# Mutating a nanobody against TfoX

The target is the competence protein TfoX, from Alphaproteobacteria.

Target sequence: MSDIIAWIEEALAPVGAVTSRAMMGGRTVYCDGIVFAIVADDELWFKADATSDAIWDEAGCDRFTYQMGEKTGTMNYRRAPGDVHDDPDAMRHWAKIAIAAGARGQLKKAKRR

Starting nanobody, numbered sequentially along its chain: QVQLVESGGGLVQPGGSLRLSCVASGFTSSTYGYVAMGWFRQAPGKEREGLSRIGGFSSGSTSYSDSVKGRFTISRDNAKNTVYLQMNSLKPEDTAVYYCARSVIDRGGDPLKDYWGQGTQVTVSS

Modelled complex:
Amino acid sequence: MSDIIAWIEEALAPVGAVTSRAMMGGRTVYCDGIVFAIVADDELWFKADATSDAIWDEAGCDRFTYQMGEKTGTMNYRRAPGDVHDDPDAMRHWAKIAIAAGARGQLKKAKRR
Amino acid sequence: QVQLVESGGGLVQPGGSLRLSCVASGFTSSTYGYVAMGWFRQAPGKEREGLSRIGGFSSGSTSYSDSVKGRFTISRDNAKNTVYLQMNSLKPEDTAVYYCARSVIDRGGDPLKDYWGQGTQVTVSS
Repeated sequence: MSDIIAWIEEALAPVGAVTSRAMMGGRTVYCDGIVFAIVADDELWFKADATSDAIWDEAGCDRFTYQMGEKTGTMNYRRAPGDVHDDPDAMRHWAKIAIAAGARGQLKKAKRR
Repeated sequence: QVQLVESGGGLVQPGGSLRLSCVASGFTSSTYGYVAMGWFRQAPGKEREGLSRIGGFSSGSTSYSDSVKGRFTISRDNAKNTVYLQMNSLKPEDTAVYYCARSVIDRGGDPLKDYWGQGTQVTVSS
């Protein structure tokens, strides 16, 4: 049984309504309808973008990677810092950065349409 | 759009083996990354059952349902954009339509999507 979603919901209660959706490979996590995280391979990954990349890089947060033939591809997601699992202030801090990236992504999608 | 095409199904005797293939095509830069690929099956009158999953990250972790653990093996060939299901020690209760699925992350901030194949029939009978 995974309790990470329940923990995220609890920690982010002051921030917004957390929902999640089961996917074949894990879960997608939303705050007020904004996608900001995934739970995959028993790990938490926060949404990132060009605006937030430096913050994640300074924290040493690895990018989500996957295989593309012989090459490795990456996605706009960062491994959550370890302290988010034990510290609700840490969870809120990093999740807010991810939510902001998610909100920026929604604006880009709406503008392209 | 990503298109998933299963193959390798057919008629086999109990105790036999089959190898299913699922080839993904038509993906774009926004949909070529995936969280997982996996195999499901649905027998007439039953709910769709998840069988096995392989993660999209570099190490490719795998998992199996209890009903197939030890008999079925998921693997992939990313150069061919293909995932496989090796099915050994097949039983009549394995008779079903087998589907592959791919769960992707949209780079544009859209919600994640699951893509499903059309399915391939596997029949285990004397």

All structures here, and all verdicts on binding, are computed rather than measured.

## Round 1

Q: The binder's Gly38, in CDR1, only grazes the target's Met24. What happens with tyrosine in place of Gly38?

A: The modelled interaction gets weaker, so the starting design remains the current lead. The variant cannot be placed on the target with confidence. Glycine has no side chain, and there may be too little room here for an aromatic ring.

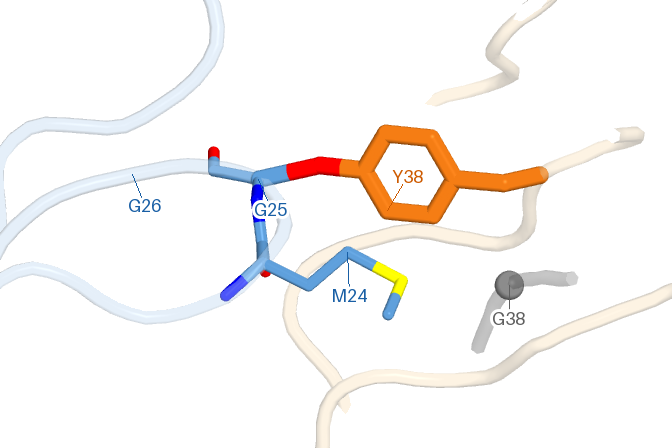
Tyrosine in place of Gly38, with the old residue in gray, the new side chain in orange and the target's Met24, Gly25 and Gly26 in blue. Each close-up shows one of several predicted models, with close polar atoms joined by dashes; only those that persist from model to model count as bonds in the text.

## Round 2

Q: Next door, the binder's Met37 also makes only glancing contact with target Met24. How does serine in place of Met37 fare?

A: It makes the modelled interaction much stronger and is carried forward. Ser37 touches the target just as lightly, but in CDR3 the binder's Leu112 gains contact with target Ile38. The benefit is probably indirect, with a smaller side chain letting the binding loops settle differently.

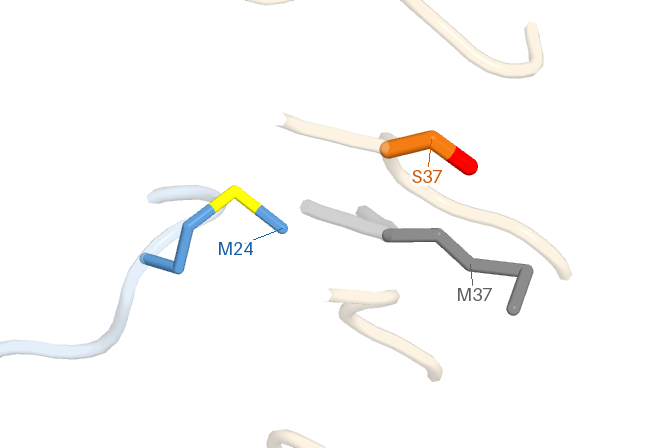
Serine in place of Met37, shown with the target's Met24.

## Round 3

Q: Ser103, in the binder's CDR3, hydrogen-bonds to the backbone of target Gly25. What follows from glutamate in place of Ser103?

A: The modelled interaction is much weaker, and serine stays. No reliable binding arrangement emerges. Glutamate is longer and cannot donate a hydrogen bond as a hydroxyl can, so it may force an unpartnered charge against the target's backbone.

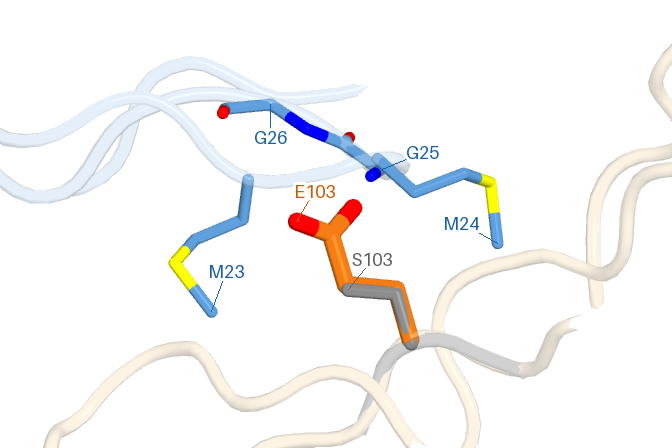
Glutamate in place of Ser103, laid onto the earlier design's pose beside the target's Met23, Met24, Gly25 and Gly26.

## Round 4

Q: Back at the binder's Gly38, with its faint contact to target Met24, what does arginine in place of Gly38 do?

A: It greatly weakens the modelled interaction and is dropped. The prediction leaves the binder's placement uncertain. Flexible, charged arginine and aromatic tyrosine are both large, which suggests a shortage of space.

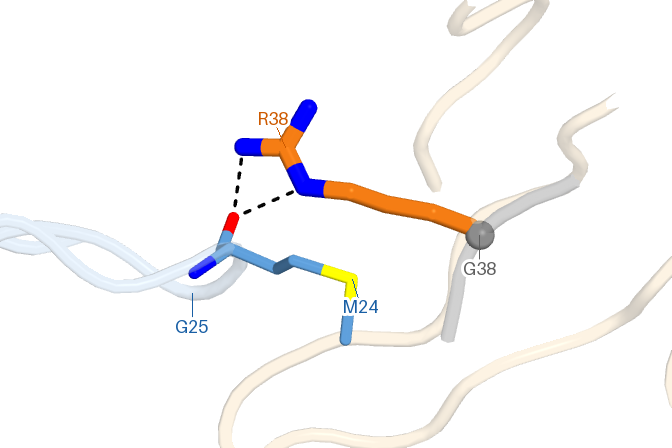
Arginine in place of Gly38, shown with the target's Met24 and Gly25.

## Round 5

Q: The binder's Phe27, in CDR1, brushes target Met68, while its Ser103 bonds to the backbone of target Gly25. What about leucine in place of Phe27 together with proline in place of Ser103?

A: The pair leaves the modelled interaction far weaker, and neither is kept. There is no trustworthy pose to inspect. Proline removes the hydroxyl and restricts the backbone, a plausible cost, but its effect cannot be separated from the leucine's.

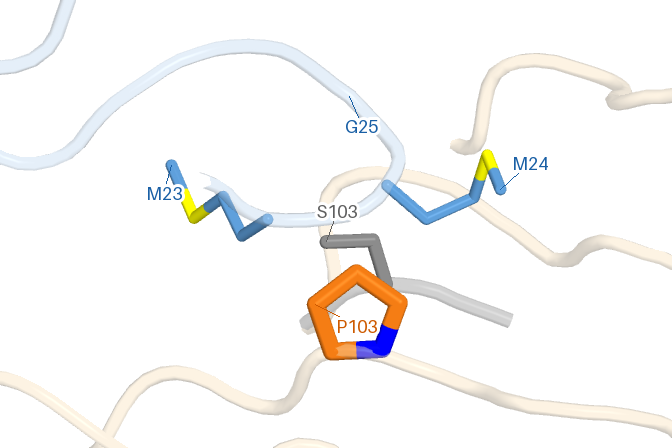
Proline in place of Ser103, shown with the target's Met23, Met24 and Gly25.

## Round 6

Q: Leu112, in the binder's CDR3, nestles against the target's Met23, Gly26, Arg27 and Ile38. What is the effect of valine in place of Leu112?

A: The modelled interaction weakens sharply, so leucine stays. Valine keeps target Met23 and Ile38 but loses Gly26 and Arg27, and the binder's Pro111 parts from target Thr28. Though also hydrophobic, valine is shorter and branches closer to the backbone, so it probably fills this site less well.

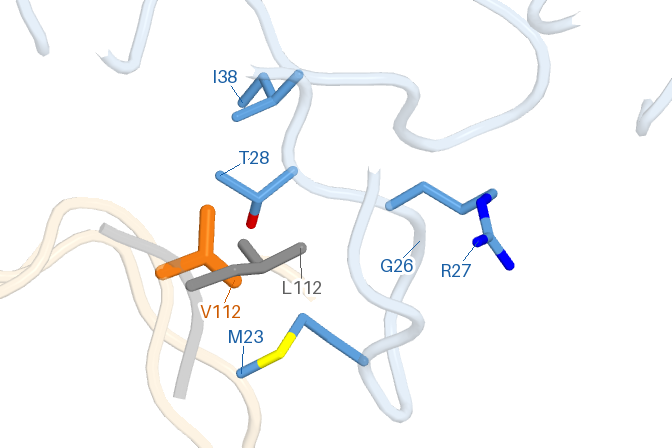
Valine in place of Leu112, among the target's Met23, Gly26, Arg27, Thr28 and Ile38.

## Round 7

Q: The binder's Pro111, also in CDR3, rests against the target's Thr28 and Val35. Which way does isoleucine in place of Pro111 move the prediction?

A: The modelled interaction gets stronger, and this variant becomes the current lead. Ile111 keeps both contacts and adds target Tyr30. Nearby, binder Gly108 gains a backbone hydrogen bond to target Lys109, while binder Asp110 meets target Lys47 and makes a backbone hydrogen bond to target Tyr77. Isoleucine may cover this largely nonpolar patch better while freeing the loop from proline's constraint.

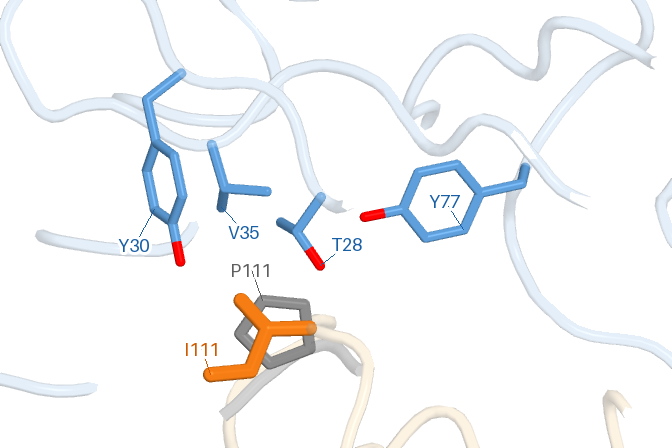
Isoleucine in place of Pro111, shown with the target's Thr28, Tyr30, Val35 and Tyr77.

## Round 8

Q: The binder's Tyr34, in CDR1, lies against target Tyr66. Its Leu112 contacts the target's Met23, Gly26, Arg27 and Ile38, with a backbone hydrogen bond to Thr28. What comes of phenylalanine in place of Tyr34 plus histidine in place of Leu112?

A: A much weaker modelled interaction results, and both are discarded. Phe34 still meets target Tyr66. His112 touches the target's Met23 and Thr28 and hydrogen-bonds with Arg21 and Thr28, but both it and binder Ile105 lose target Ile38. A polar ring may suit this spot poorly, although the pairing leaves the blame unsettled.

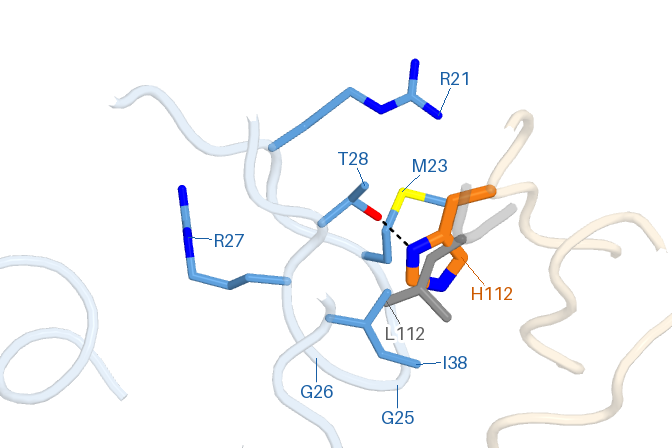
Histidine in place of Leu112, with target residues including Arg21, Met23, Thr28 and Ile38.

## Round 9

Q: Binder Ile111 covers the target's Thr28, Tyr30 and Val35, beside binder Leu112 in its site around target Met23 and Ile38. How does the design respond to phenylalanine in place of Ile111 and alanine in place of Leu112?

A: Its modelled interaction becomes far weaker, and the current lead stands. Phe111 finds no lasting contact, and Ala112 only skims the target's Arg21, Met23 and Thr28. Binder Arg53 also trades its bond to target Met24 for a salt bridge with Asp41. Losing two adjacent hydrophobic contacts is the likely cost.

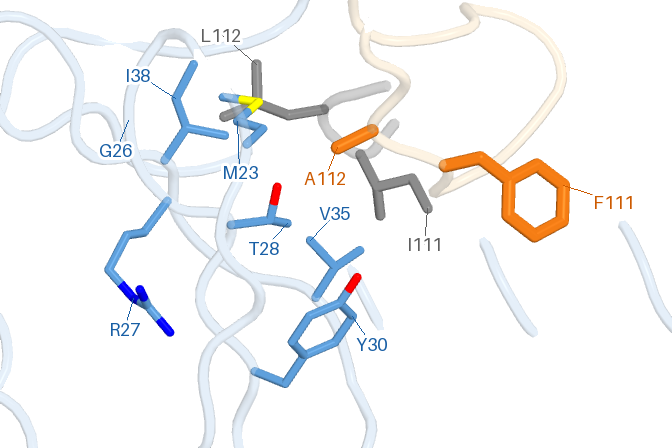
Phenylalanine in place of Ile111 and alanine in place of Leu112, with target residues including Met23, Thr28, Tyr30, Val35 and Ile38.

## Round 10

Q: Tyr32, in the binder's CDR1, makes a backbone hydrogen bond to target Tyr66. What do we expect from phenylalanine in place of Tyr32?

A: The modelled interaction gets weaker, so tyrosine is retained. That bond survives, but binder Phe27 loses target Met68, and binder Ser29 loses its backbone hydrogen bond to target Tyr66. The tyrosine hydroxyl may help position CDR1.

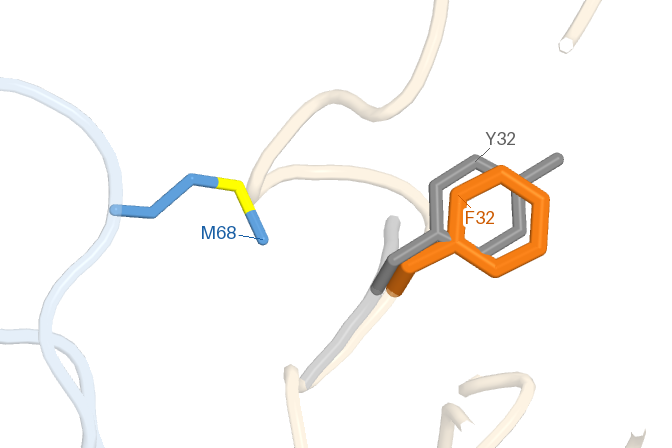
Phenylalanine in place of Tyr32, shown with the target's Met68.

## Round 11

Q: Binder Leu112 sits against the target's Met23, Gly26, Arg27 and Ile38. Farther along CDR3, Asp114 touches target Met23 and Met24 and bonds to the latter's backbone. Suppose we put threonine in place of Leu112 and valine in place of Asp114?

A: Together they weaken the modelled interaction greatly, and neither goes forward. The binder has no dependable predicted position. Threonine offers less nonpolar surface and valine's side chain cannot hydrogen-bond, so either could be responsible.

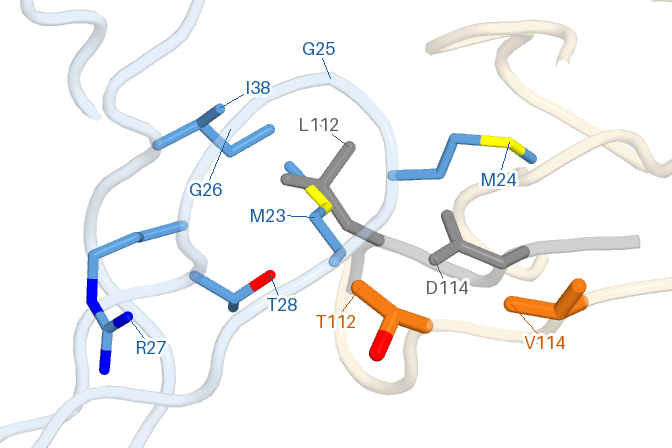
Threonine in place of Leu112 and valine in place of Asp114, with target residues including Met23, Met24, Thr28 and Ile38.

## Round 12

Q: The binder's Gly109, in CDR3, lightly touches the target's Val35 and Lys109. What does aspartate in place of Gly109 bring?

A: It brings a stronger modelled interaction and joins the current lead. Asp109 has the same faint contacts, while binder Phe27 loses target Met68 and binder Ser29 loses a backbone bond to target Tyr66. Attraction to the nearby lysine is conceivable, but the contacts do not explain the gain.

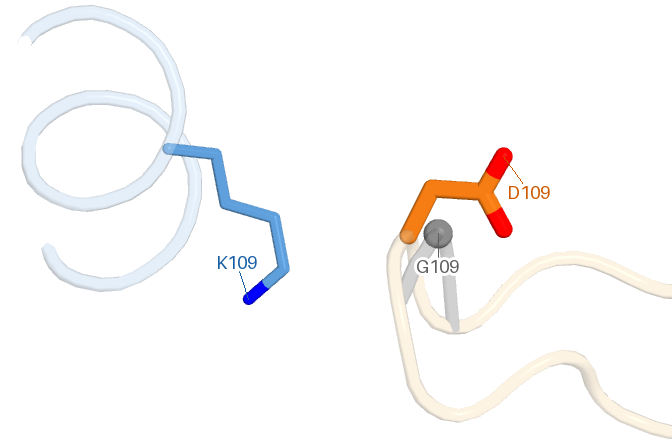
Aspartate in place of the binder's Gly109, shown with the target's Lys109.

## Round 13

Q: Arg53, in the binder's CDR2, lies along target Met24 and bonds to its backbone, while Gly108 in CDR3 just reaches target Lys109. What happens with glycine in place of Arg53 and serine in place of Gly108?

A: The modelled interaction turns much weaker, and both are set aside. Ser108 makes a backbone hydrogen bond to target Lys109, but Gly53 holds no stable contact. Binder Ala101 also loses target Met24, and binder Asp110 loses target Lys47. The missing arginine seems the likelier cause, though it is not tested alone.

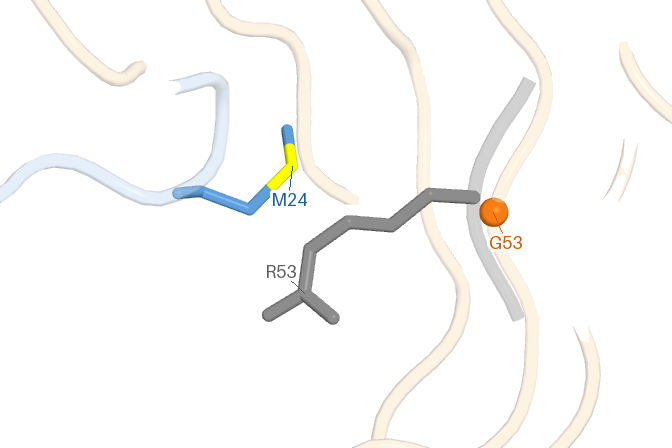
Glycine in place of Arg53, shown with the target's Met24.

## Round 14

Q: Phe57, in the binder's CDR2, leans on the target's Ala40, Asp41 and Phe64, and binder Gly108 still grazes target Lys109. How about glycine in place of Phe57 with glutamate in place of Gly108?

A: The modelled interaction strengthens, and both mutations are carried forward. Glu108 forms a salt bridge with target Arg112. Gly57 only brushes the target's Thr65, Tyr66 and Gln67, but its neighbour Ser58 now rests against that glutamine. The new charge pair may help, as may a more flexible CDR2, and their shares cannot be separated.

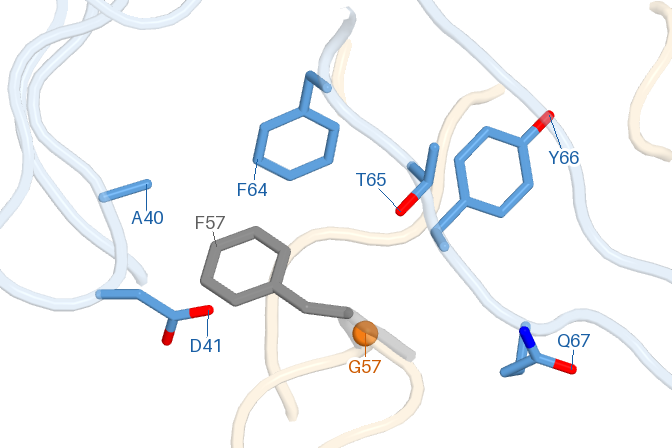
Glycine in place of Phe57, shown with the target's Ala40, Asp41 and Phe64 through Gln67.

## Round 15

Q: Binder Asp109 has only slight contact with the target's Val35 and Lys109. What is the result of glutamate in place of Asp109?

A: The modelled interaction is far weaker, so aspartate stays. Local contacts look the same, yet binder Arg53 leaves target Met24 for a hydrogen bond to the Gly25 backbone and a salt bridge with Asp41. That rearrangement may be the cost, though how one extra methylene would cause it is unclear.

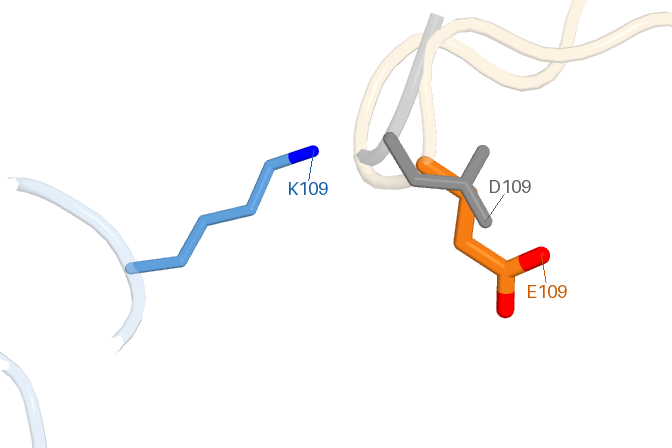
Glutamate in place of the binder's Asp109, shown with the target's Lys109.

## Round 16

Q: Binder Gly57 skims the target strand from Thr65 to Gln67, and binder Leu112 meets the target's Met23, Gly26, Arg27, Thr28 and Ile38. Where do aspartate in place of Gly57 and phenylalanine in place of Leu112 take us?

A: They lead to a much weaker modelled interaction and are not kept. The binder shifts, with Asp57 against target Gln67 and Phe112 against the target's Met23, Ile38, Phe64 and Met75. Despite some new contacts, the binder's Ser29, Tyr32 and Tyr34 all lose target Tyr66. The bigger ring may displace the binder, but the aspartate could contribute.

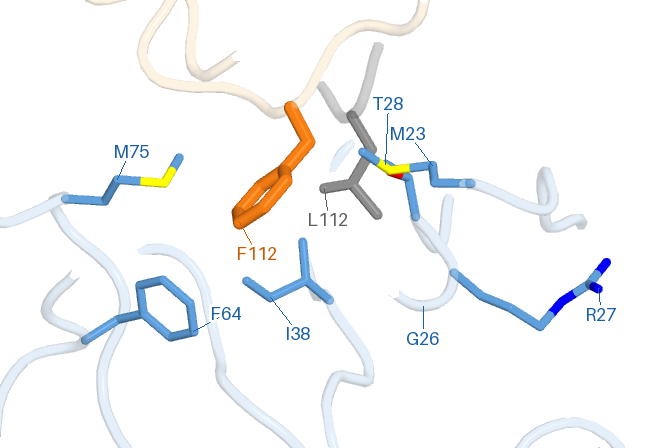
Phenylalanine in place of Leu112, with target residues including Met23, Ile38, Phe64 and Met75.

## Round 17

Q: The binder's Ser103 still hydrogen-bonds to the backbone of target Gly25. How does leucine in place of Ser103 compare?

A: With leucine the modelled interaction is much weaker, and the current lead holds. Leu103 contacts target Met23 and Met24, and binder Asp109 gains a salt bridge to target Lys109. However, the Gly25 bond disappears, along with CDR1's contacts to target Tyr66. Extra bulk here probably disturbs the fit elsewhere.

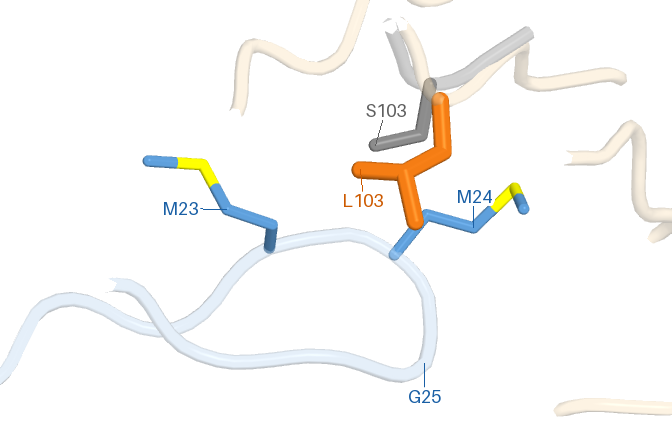
Leucine in place of Ser103, shown with the target's Met23, Met24 and Gly25.

## Round 18

Q: Binder Ser103 presents a hydroxyl to target Gly25. What happens with an amide, from glutamine in place of Ser103?

A: The modelled interaction weakens greatly, and serine remains. Gln103 touches target Met24 without bonding to Gly25. Binder Arg53 no longer lies against that methionine, and binder Ser61 loses its hydrogen bond to target Asp41. Polarity apparently cannot make up for excess length.

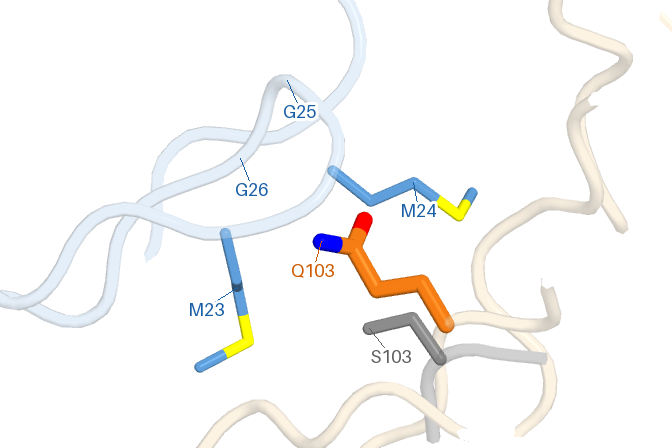
Glutamine in place of Ser103, shown with the target's Met23, Met24, Gly25 and Gly26.

## Round 19

Q: At the same binder position, bonded to the backbone of target Gly25, what does isoleucine in place of Ser103 do?

A: It makes the modelled interaction far weaker and is not adopted. No convincing pose is found. Like every replacement tried here, isoleucine is larger than serine and lacks its hydroxyl, so both crowding and a lost hydrogen bond are plausible.

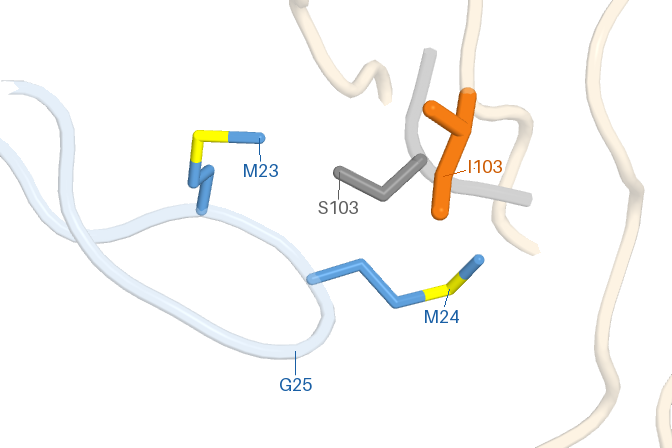
Isoleucine in place of Ser103, shown with the target's Met23, Met24 and Gly25.

## What the predictions favor

The best design of the series is the one from round 14. It carries serine in place of Met37, glycine in place of Phe57, glutamate in place of Gly108, aspartate in place of Gly109 and isoleucine in place of Pro111. Its modelled interaction is much stronger than the starting design's, and its interface is predicted with confidence.

Its sequence: QVQLVESGGGLVQPGGSLRLSCVASGFTSSTYGYVASGWFRQAPGKEREGLSRIGGGSSGSTSYSDSVKGRFTISRDNAKNTVYLQMNSLKPEDTAVYYCARSVIDREDDILKDYWGQGTQVTVSS

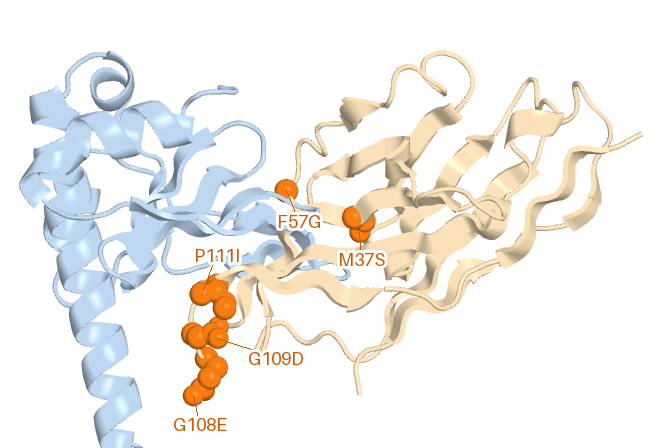
The whole final complex, with the target in pale blue, the binder in pale orange and the side chains that differ from the start as orange spheres.

The predictions favor a binder that surrounds the target's Met24 and Gly25 loop. The binder's Phe40, Arg53, Ala101 and Asp114 gather around the methionine, while Arg53, Ser103 and Asp114 hydrogen-bond to the loop's backbone. Space appears tight, favoring glycine at binder position 38 and serine at 103. Serine is also preferred to methionine at 37.

In CDR3, they favor hydrophobic side chains of particular shapes: leucine at 112 against target Met23 and Ile38, and isoleucine at 111 against target Thr28 and Val35. Binder Ile105, never varied, adds contacts with the target's Ile38, Met75 and Tyr77. Acidic residues suit the neighbouring basic surface, with binder Glu108 paired to target Arg112, binder Asp110 to target Lys47, and binder Asp109 near target Lys109. Glu108, however, is supported only in combination with Gly57.

Along the target's strand at Tyr66 and Gln67, the favored design holds the tyrosine with Ser29, Tyr32 and Tyr34 of CDR1, and the glutamine with Gly56 and Ser58 of CDR2.

The predictions argue against bulk at binder positions 38 and 103, removing the hydroxyl of Tyr32, lengthening Asp109 to glutamate and shortening Leu112 to valine. Other replacements of Leu112, and the loss of Arg53 or Asp114, also look best avoided, although that evidence comes only from paired mutations.